The target is FAD synthase from Halalkalicoccus jeotgali.

Target sequence: MVRALAQGTFDLLHPGHIHYLEEAARMGDELYVIVARSANVTHKRAPVLDGRQRRDMIGALEVVDHALLGHESDIFVPIEEIDPDVIVLGHDQHHDEAAIERALGDRGIDCGVRRASPRDPAYDGELLSTGRIVDRICERRC

Starting minibinder sequence: SLEAILADPEAALRYVRANFFELMDIFGMKDEDVPPGEREKVRRFTALVYGGLRAAAAKLEDPEKRREIVSLTEFIKNN

Structure prediction before any mutation:
């Protein structure tokens, strides 16, 4: 049995999120998703939605077998508990698969690292980011 | 605050543990990946975090925790 792990904020859902999770699900027999708590990364905006709501939305997706909130103080704790065979990175993340694999290996976590392909817009104007959705809401309703 | 977190070596270690993948992503960004109005903000952030984690490492008494924070910090810096 192959366990795949995806992770992310998953704020306002869009088709890019669904594509990512569908690709991750195809890489294993079960898909675990770690939903980030509100990040302590100060240059980024806080998520629109509470982490519990985001986790519940992700857990309702057919391709997701288990959705969990990230640990407040250590991302490696839930990774060790899940013991995934493969971690699937989003297409737009800047870090190198091999570097992540080495970092995990140094901590005793034997796990492959793969990257999802990008999703091209299906039509002009399709919104594929939470930021773009927020902008559109503000444009039309603010 | 981030500065308060980085000033406390135990809190700094928890911070890098909790945000490891996000920090790897931000440190790996090139100028072309950053919106033009955000480049200086990202540079200040990465400098603050790197310097803070290095300073926190020097304050950690537990050698195993010290090795861990150094290892995580260098992975973030170098990919």
């Amino acid at each position: 049995m192959v366990r795949a792990l995806a992770q992310g904020t998953f704020d306002l859902l869009h088709p890019g999120h669904i594509h990512y999770l569908e690709e991750a699900a195809r890489m294993g027999d079960e898909l675990y998703v770690i939903v980030a708590r509100s990040a302590n990364v100060t240059h980024k905006r806080a998520p629109v939605l509470d982490g519990r709501q985001r986790r519940d939305m992700i857990g309702a997706l057919e391709v997701v077998d288990h959705a969990l909130l990230g640990h407040e103080s250590d991302i490696f704790v839930p990774i060790e508990e899940i013991d995934p065979d493969v971690i699937v990175l989003g297409h737009d993340q800047h870090h190198d698969e091999a570097a992540i694999e080495r970092a995990l290996g140094d901590r005793g976590i034997d796990c492959g690292v793969r990257r999802a392909s990008p999703r091209d817009p299906a039509y002009d104007g399709e919104l594929l980011s939470t930021g773009r959705i927020v902008d559109r809401i503000c444009e039309r309703r603010c | 605050s981030l500065e308060a977190i980085l000033a406390d070596p135990e809190a700094a270690l928890r911070y890098v543990r909790a945000n490891f993948f996000e920090l790897m992503d931000i440190f790996g960004m090139k100028d072309e990946d950053v919106p033009p109005g955000e480049r200086e903000k990202v540079r200040r952030f990465t400098a603050l975090v790197y310097g803070g984690l290095r300073a926190a490492a020097a304050k950690l008494e537990d050698p195993e925790k010290r090795r861990e924070i150094v290892s995580l910090t260098e992975f973030i810096k170098n990919n």

All structures and binding effects described here are predicted by computation, and none has been measured.

## Round 1: A18I

A18I lowers computed binding. Ala18, in the binder's second helix, rests against Ser73 in a target loop. With isoleucine, the complex cannot be modelled reliably, so the new contacts are unknown. The branched side chain may be too large for the space.

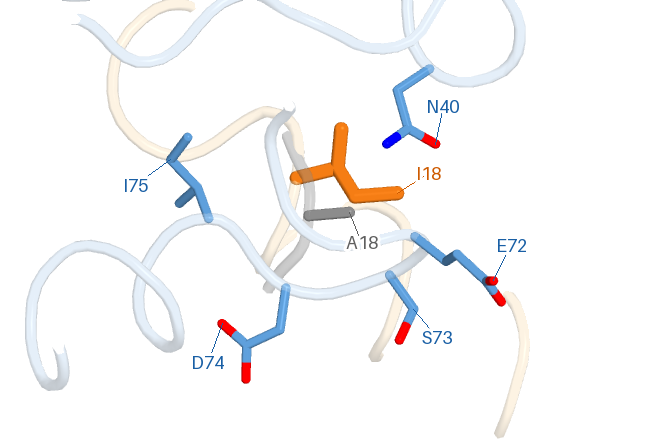
A18I near target Asn40 and Glu72 to Ile75, with the old side chain in gray, the new one in orange and target residues in blue. Dashes in these pictures mark polar contacts in a single prediction; a bond that most other predictions lack is treated as absent in the text.

## Round 2: L2V

L2V leaves predicted affinity essentially unchanged and is not kept. Leu2, in the binder's first helix, only grazes target Thr42, and valine is similarly marginal beside Thr42 and Asn40. This peripheral position appears to contribute little with either side chain.

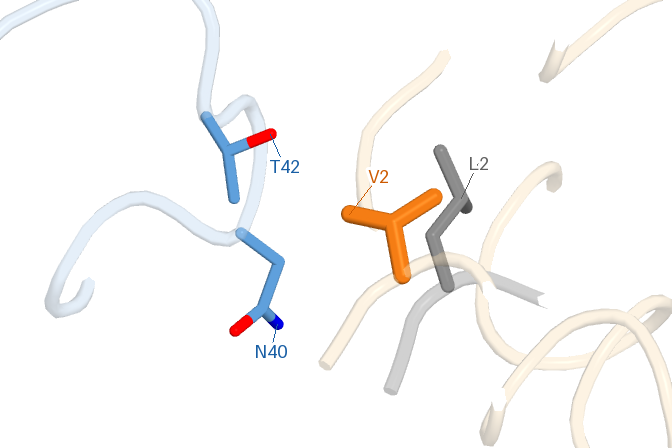
L2V beside target Asn40 and Thr42.

## Round 3: F75Q

With F75Q, computed binding goes up, and this design becomes the baseline. Phe75, in the binder's fourth helix, lies across Arg102, Ala103 and Asp106 of a target helix. Glutamine keeps the Ala103 contact and hydrogen-bonds to Asp106, as binder Ser71 now does too. An amide probably suits this charged surface better than an aromatic ring.

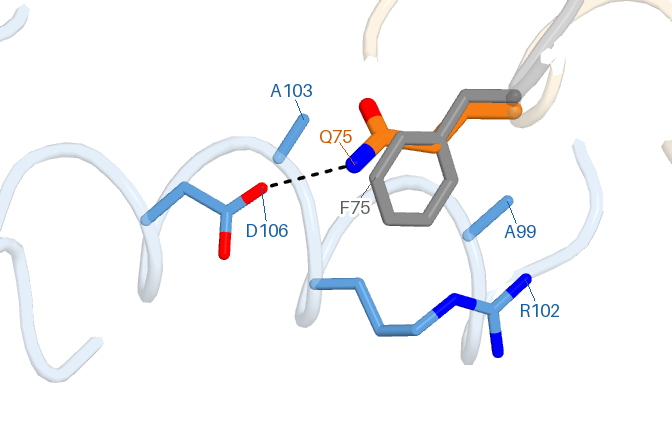
F75Q with target Ala99, Arg102, Ala103 and Asp106.

## Round 4: E68D

Predicted affinity increases with E68D, which joins F75Q in the baseline. Both glutamate and aspartate form a salt bridge from the binder's fourth helix to target Arg107. The shorter side chain may hold that pairing with less loss of flexibility. Nearby, binder Gln75 gains a hydrogen bond to the backbone of target Ala103.

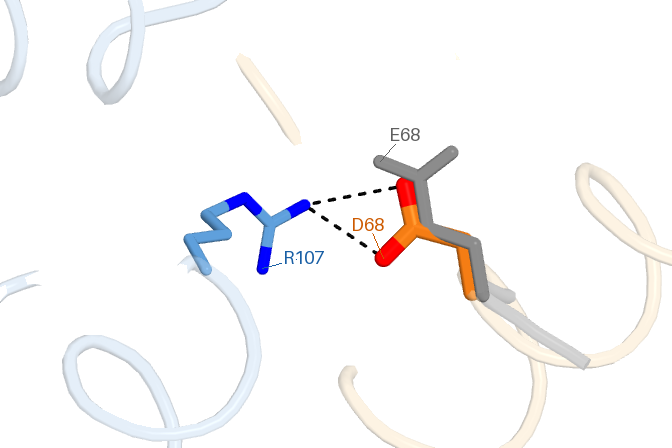
E68D opposite target Arg107.

## Round 5: D25L

D25L causes a large drop in computed binding. Asp25, in the binder's second helix, hydrogen-bonds to both the backbone and side chain of target His94 and rests against His95. Leucine cannot make these bonds and only skims the loop. Binder Met29 and Asp33 also lose contact with His94, suggesting that Asp25 anchors the whole patch.

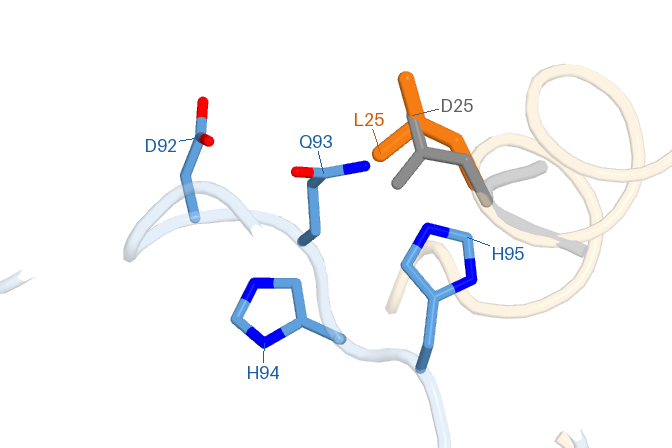
D25L at the target loop from Asp92 to His95.

## Round 6: E22H

Computed binding goes down with E22H. Glu22, in the binder's second helix, sits against target Val41. Histidine instead hydrogen-bonds to target Thr42 and the backbone of His43, while binder Asn19 also loses its hold on Val41. The new polar bonds apparently do not compensate for the lost hydrophobic contact or negative charge.

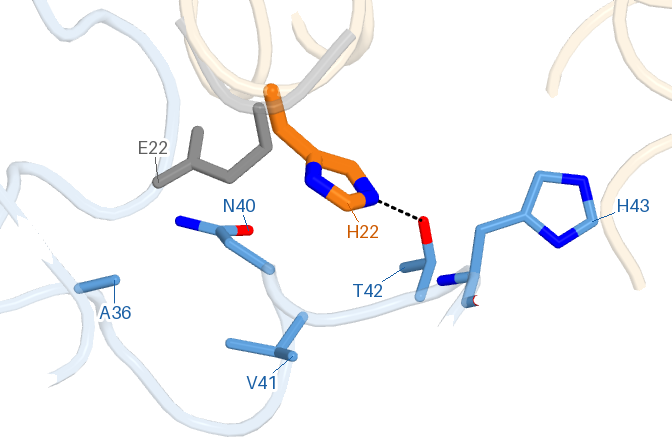
E22H with target Ala36 and Asn40 to His43.

## Round 7: Q75L

Q75L sharply decreases predicted affinity. Leucine still meets target Ala103 but gives up glutamine's hydrogen bonds to Asp106 and the Ala103 backbone. Binder Phe20 and Phe21 also lose contact with target Ala103 and Ile100, respectively. Since phenylalanine and leucine both fare worse than glutamine, the position seems to need a polar partner for Asp106.

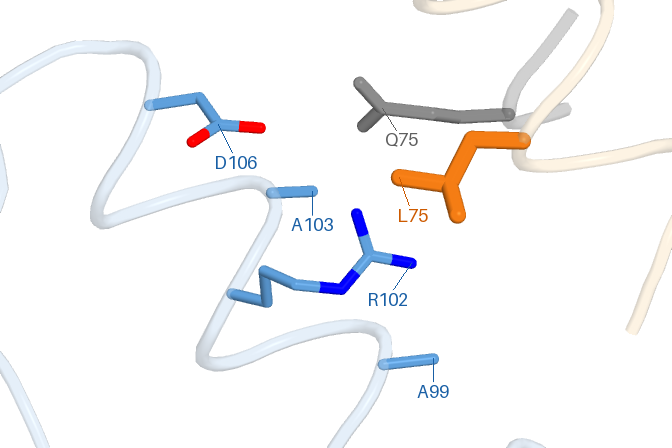
Q75L with target Ala99, Arg102, Ala103 and Asp106.

## Round 8: F21W

Predicted affinity is about the same with F21W, so the baseline keeps phenylalanine. From the binder's second helix, Phe21 reaches into a largely hydrophobic site formed by target Gln7, Ile75, Ile79, Ile87 and Ile100. Tryptophan loses Ile79 and Ile87 but lies against His95. Elsewhere, hydrogen bonds are both gained and lost, so the larger ring seems to be accommodated without net benefit.

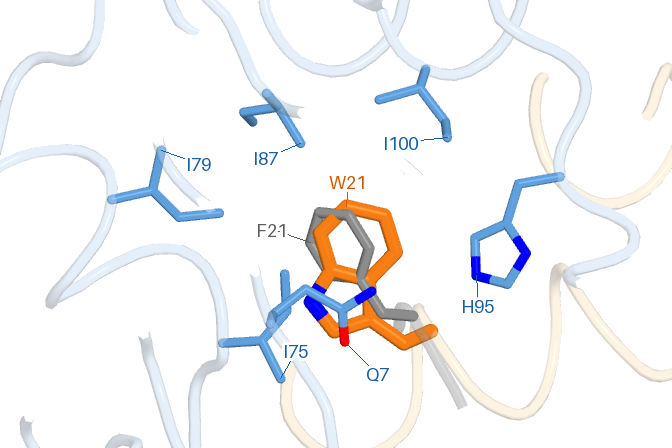
F21W among target Gln7, Ile75, Ile79, Ile87, His95 and Ile100.

## Round 9: M29S

M29S decreases predicted affinity. Met29, in the loop after the binder's second helix, leans on target His94. Serine keeps this contact, so the contacts offer no clear explanation, although its short polar side chain probably covers less of the histidine ring.

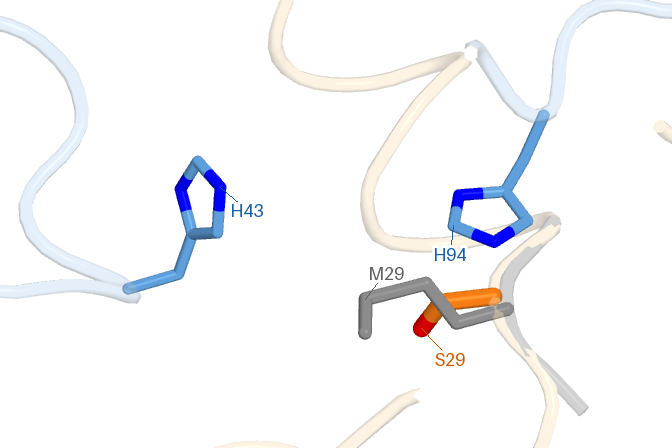
M29S with target His43 and His94.

## Round 10: E38K

With E38K, computed binding goes down. Glutamate and lysine at this position in the binder's third helix both make only slight contact with target His43. Charge is a plausible cause, because the substitution replaces an acid with a base near a target loop that carries Lys44.

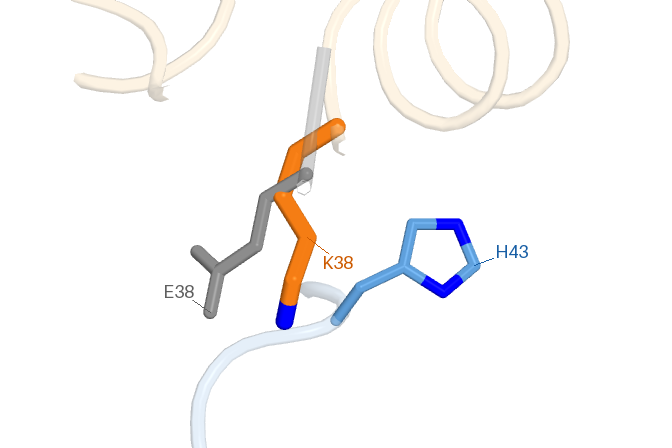
E38K beside target His43.

## Round 11: K41E

K41E raises computed binding and is carried into the baseline. Lys41, in the binder's third helix, rests against target His43, whereas glutamate hardly reaches it. The benefit may be electrostatic: binder Glu38 in this design forms a salt bridge with target Lys44 and a hydrogen bond with His43. Binder Ile5 also gains contact with target Asn40. The bond from binder Gln75 to the target Ala103 backbone disappears, so it seems dispensable.

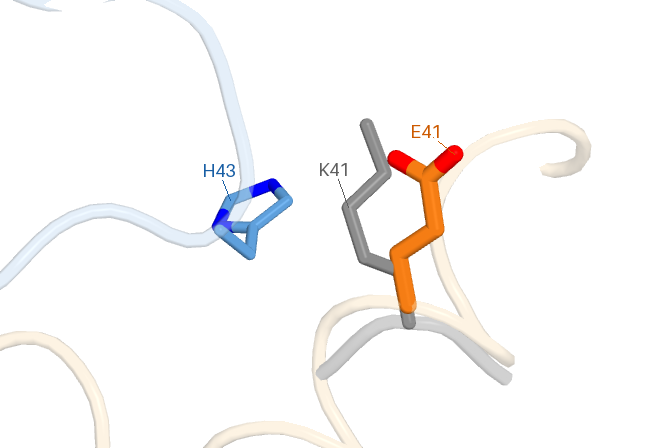
K41E beside target His43.

## Round 12: E41D

E41D makes no appreciable difference to predicted affinity, and glutamate stays. Aspartate, like glutamate, only brushes target His43. This fits the view that negative charge matters more here than the exact reach of the acid.

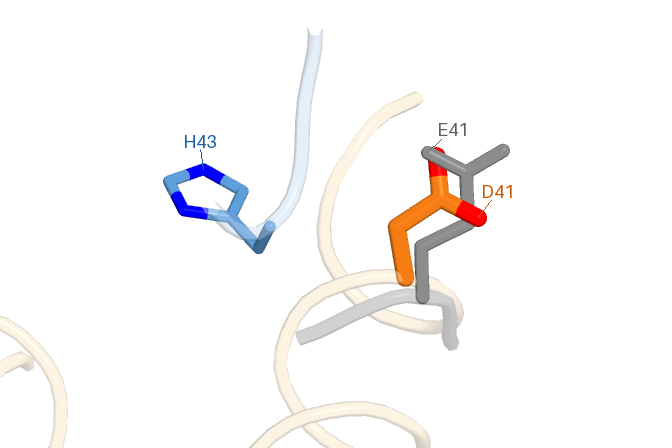
E41D beside target His43.

## Round 13: F45V

Computed binding falls steeply with F45V. Phe45, in the binder's third helix, spans target Val41, Thr42 and His43, while valine retains only a faint contact with Val41. Binder Ile5 and Glu22 also lose contact with target Asn40 and Ala36, respectively. The broad ring probably supports the fit of this entire target loop.

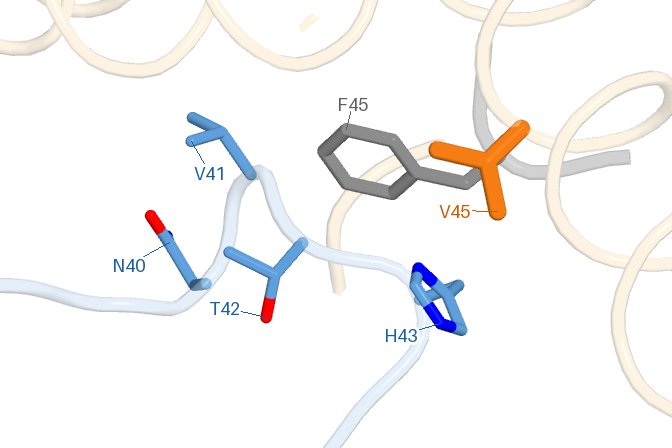
F45V at the target loop from Asn40 to His43.

## Round 14: D25Y

Predicted affinity decreases greatly with D25Y. Tyrosine settles against target Gln93 and forms neither of aspartate's hydrogen bonds to His94, despite having a hydroxyl group. Binder Ile5 and Tyr15 also let go of target Asn40. Together with D25L, this points to a need for a compact hydrogen-bond acceptor.

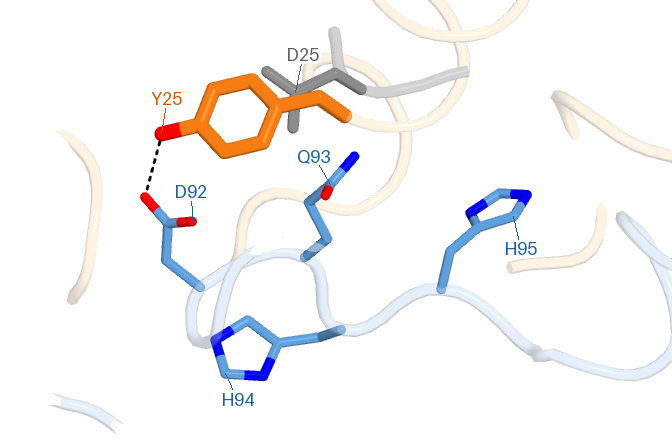
D25Y at the target loop from Asp92 to His95.

## Round 15: A18H

A18H brings computed binding down sharply. Histidine keeps alanine's contact with target Ser73 and adds hydrogen bonds to Asn40 and the backbones of His71 and Glu72. However, binder Ile5 and Tyr15 lose their contacts with Asn40, including the hydrogen bond from Tyr15 to its backbone. As with isoleucine, the added bulk probably disturbs a close fit.

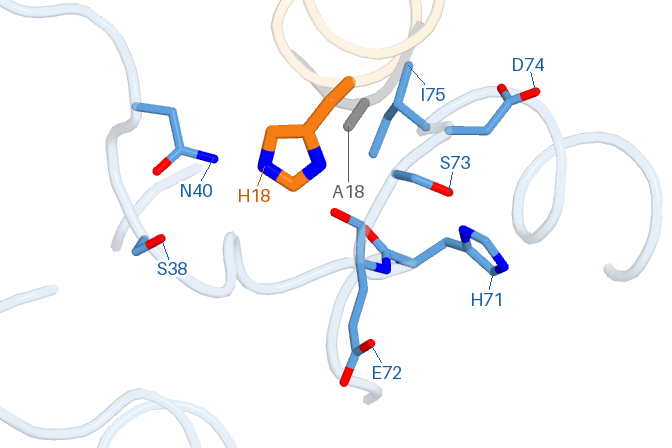
A18H with target Ser38, Asn40 and His71 to Ile75.

## Round 16: E41Y

A large decrease in predicted affinity follows E41Y. Where glutamate only skirts target His43, tyrosine hydrogen-bonds to the backbone of Thr42. The negative charge is gone, however, and binder Ile5 and Tyr15 again lose target Asn40. Both the missing charge and a shift of the loop by the bulky ring could contribute.

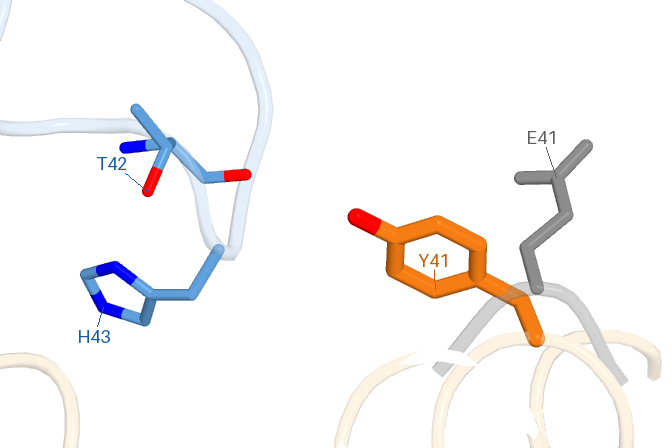
E41Y with target Thr42 and His43.

## Best design

The best design is the baseline from round 11, carrying K41E+E68D+F75Q. Its predicted affinity is far higher than that of the starting design, and its interface is modelled with confidence.

Final sequence: SLEAILADPEAALRYVRANFFELMDIFGMKDEDVPPGEREEVRRFTALVYGGLRAAAAKLEDPEKRRDIVSLTEQIKNN

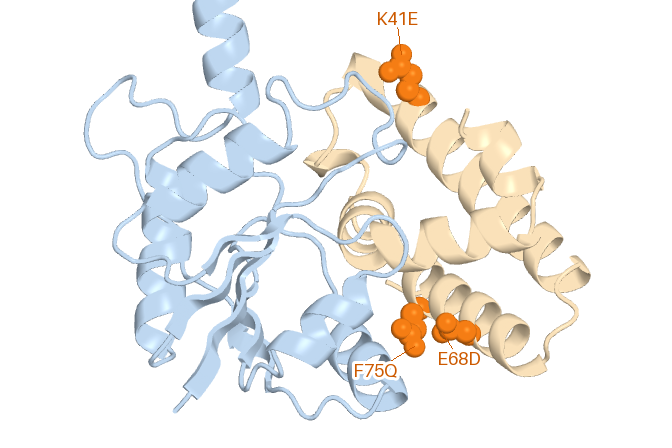
The whole final complex, with the target in pale blue, the binder in pale orange and the K41E+E68D+F75Q side chains as orange spheres.

## What this target wants from a binder

The binder's second helix carries much of the modelled interface. The predictions favor an aromatic ring at position 21 among target Ile75, Ile79 and Ile100, a small alanine at 18 against Ser73, and aspartate at 25 to hydrogen-bond with His94. Methionine is preferred to serine at 29, also beside His94. Binder Arg17 pairs with target Asp74, and binder Phe20 and Met24 add hydrophobic contact, but these positions are untested.

Along the target loop from Asn40 to Lys44, the predictions favor a broad ring at binder position 45, glutamate at 22 and 38, and either acid at 41. Against the target helix bearing Asp106 and Arg107, they favor glutamine at binder position 75 and aspartate at 68.

They disfavor bulk at binder position 18, leucine or tyrosine at 25, hydrophobic side chains at 75, a smaller residue at 45, lysine at 38, and lysine or tyrosine at 41. Histidine at 18 or 22 and tyrosine at 41 each add hydrogen bonds yet lower computed binding, which suggests that a new bond is seldom worth disrupting the existing contacts with target Asn40 and Val41.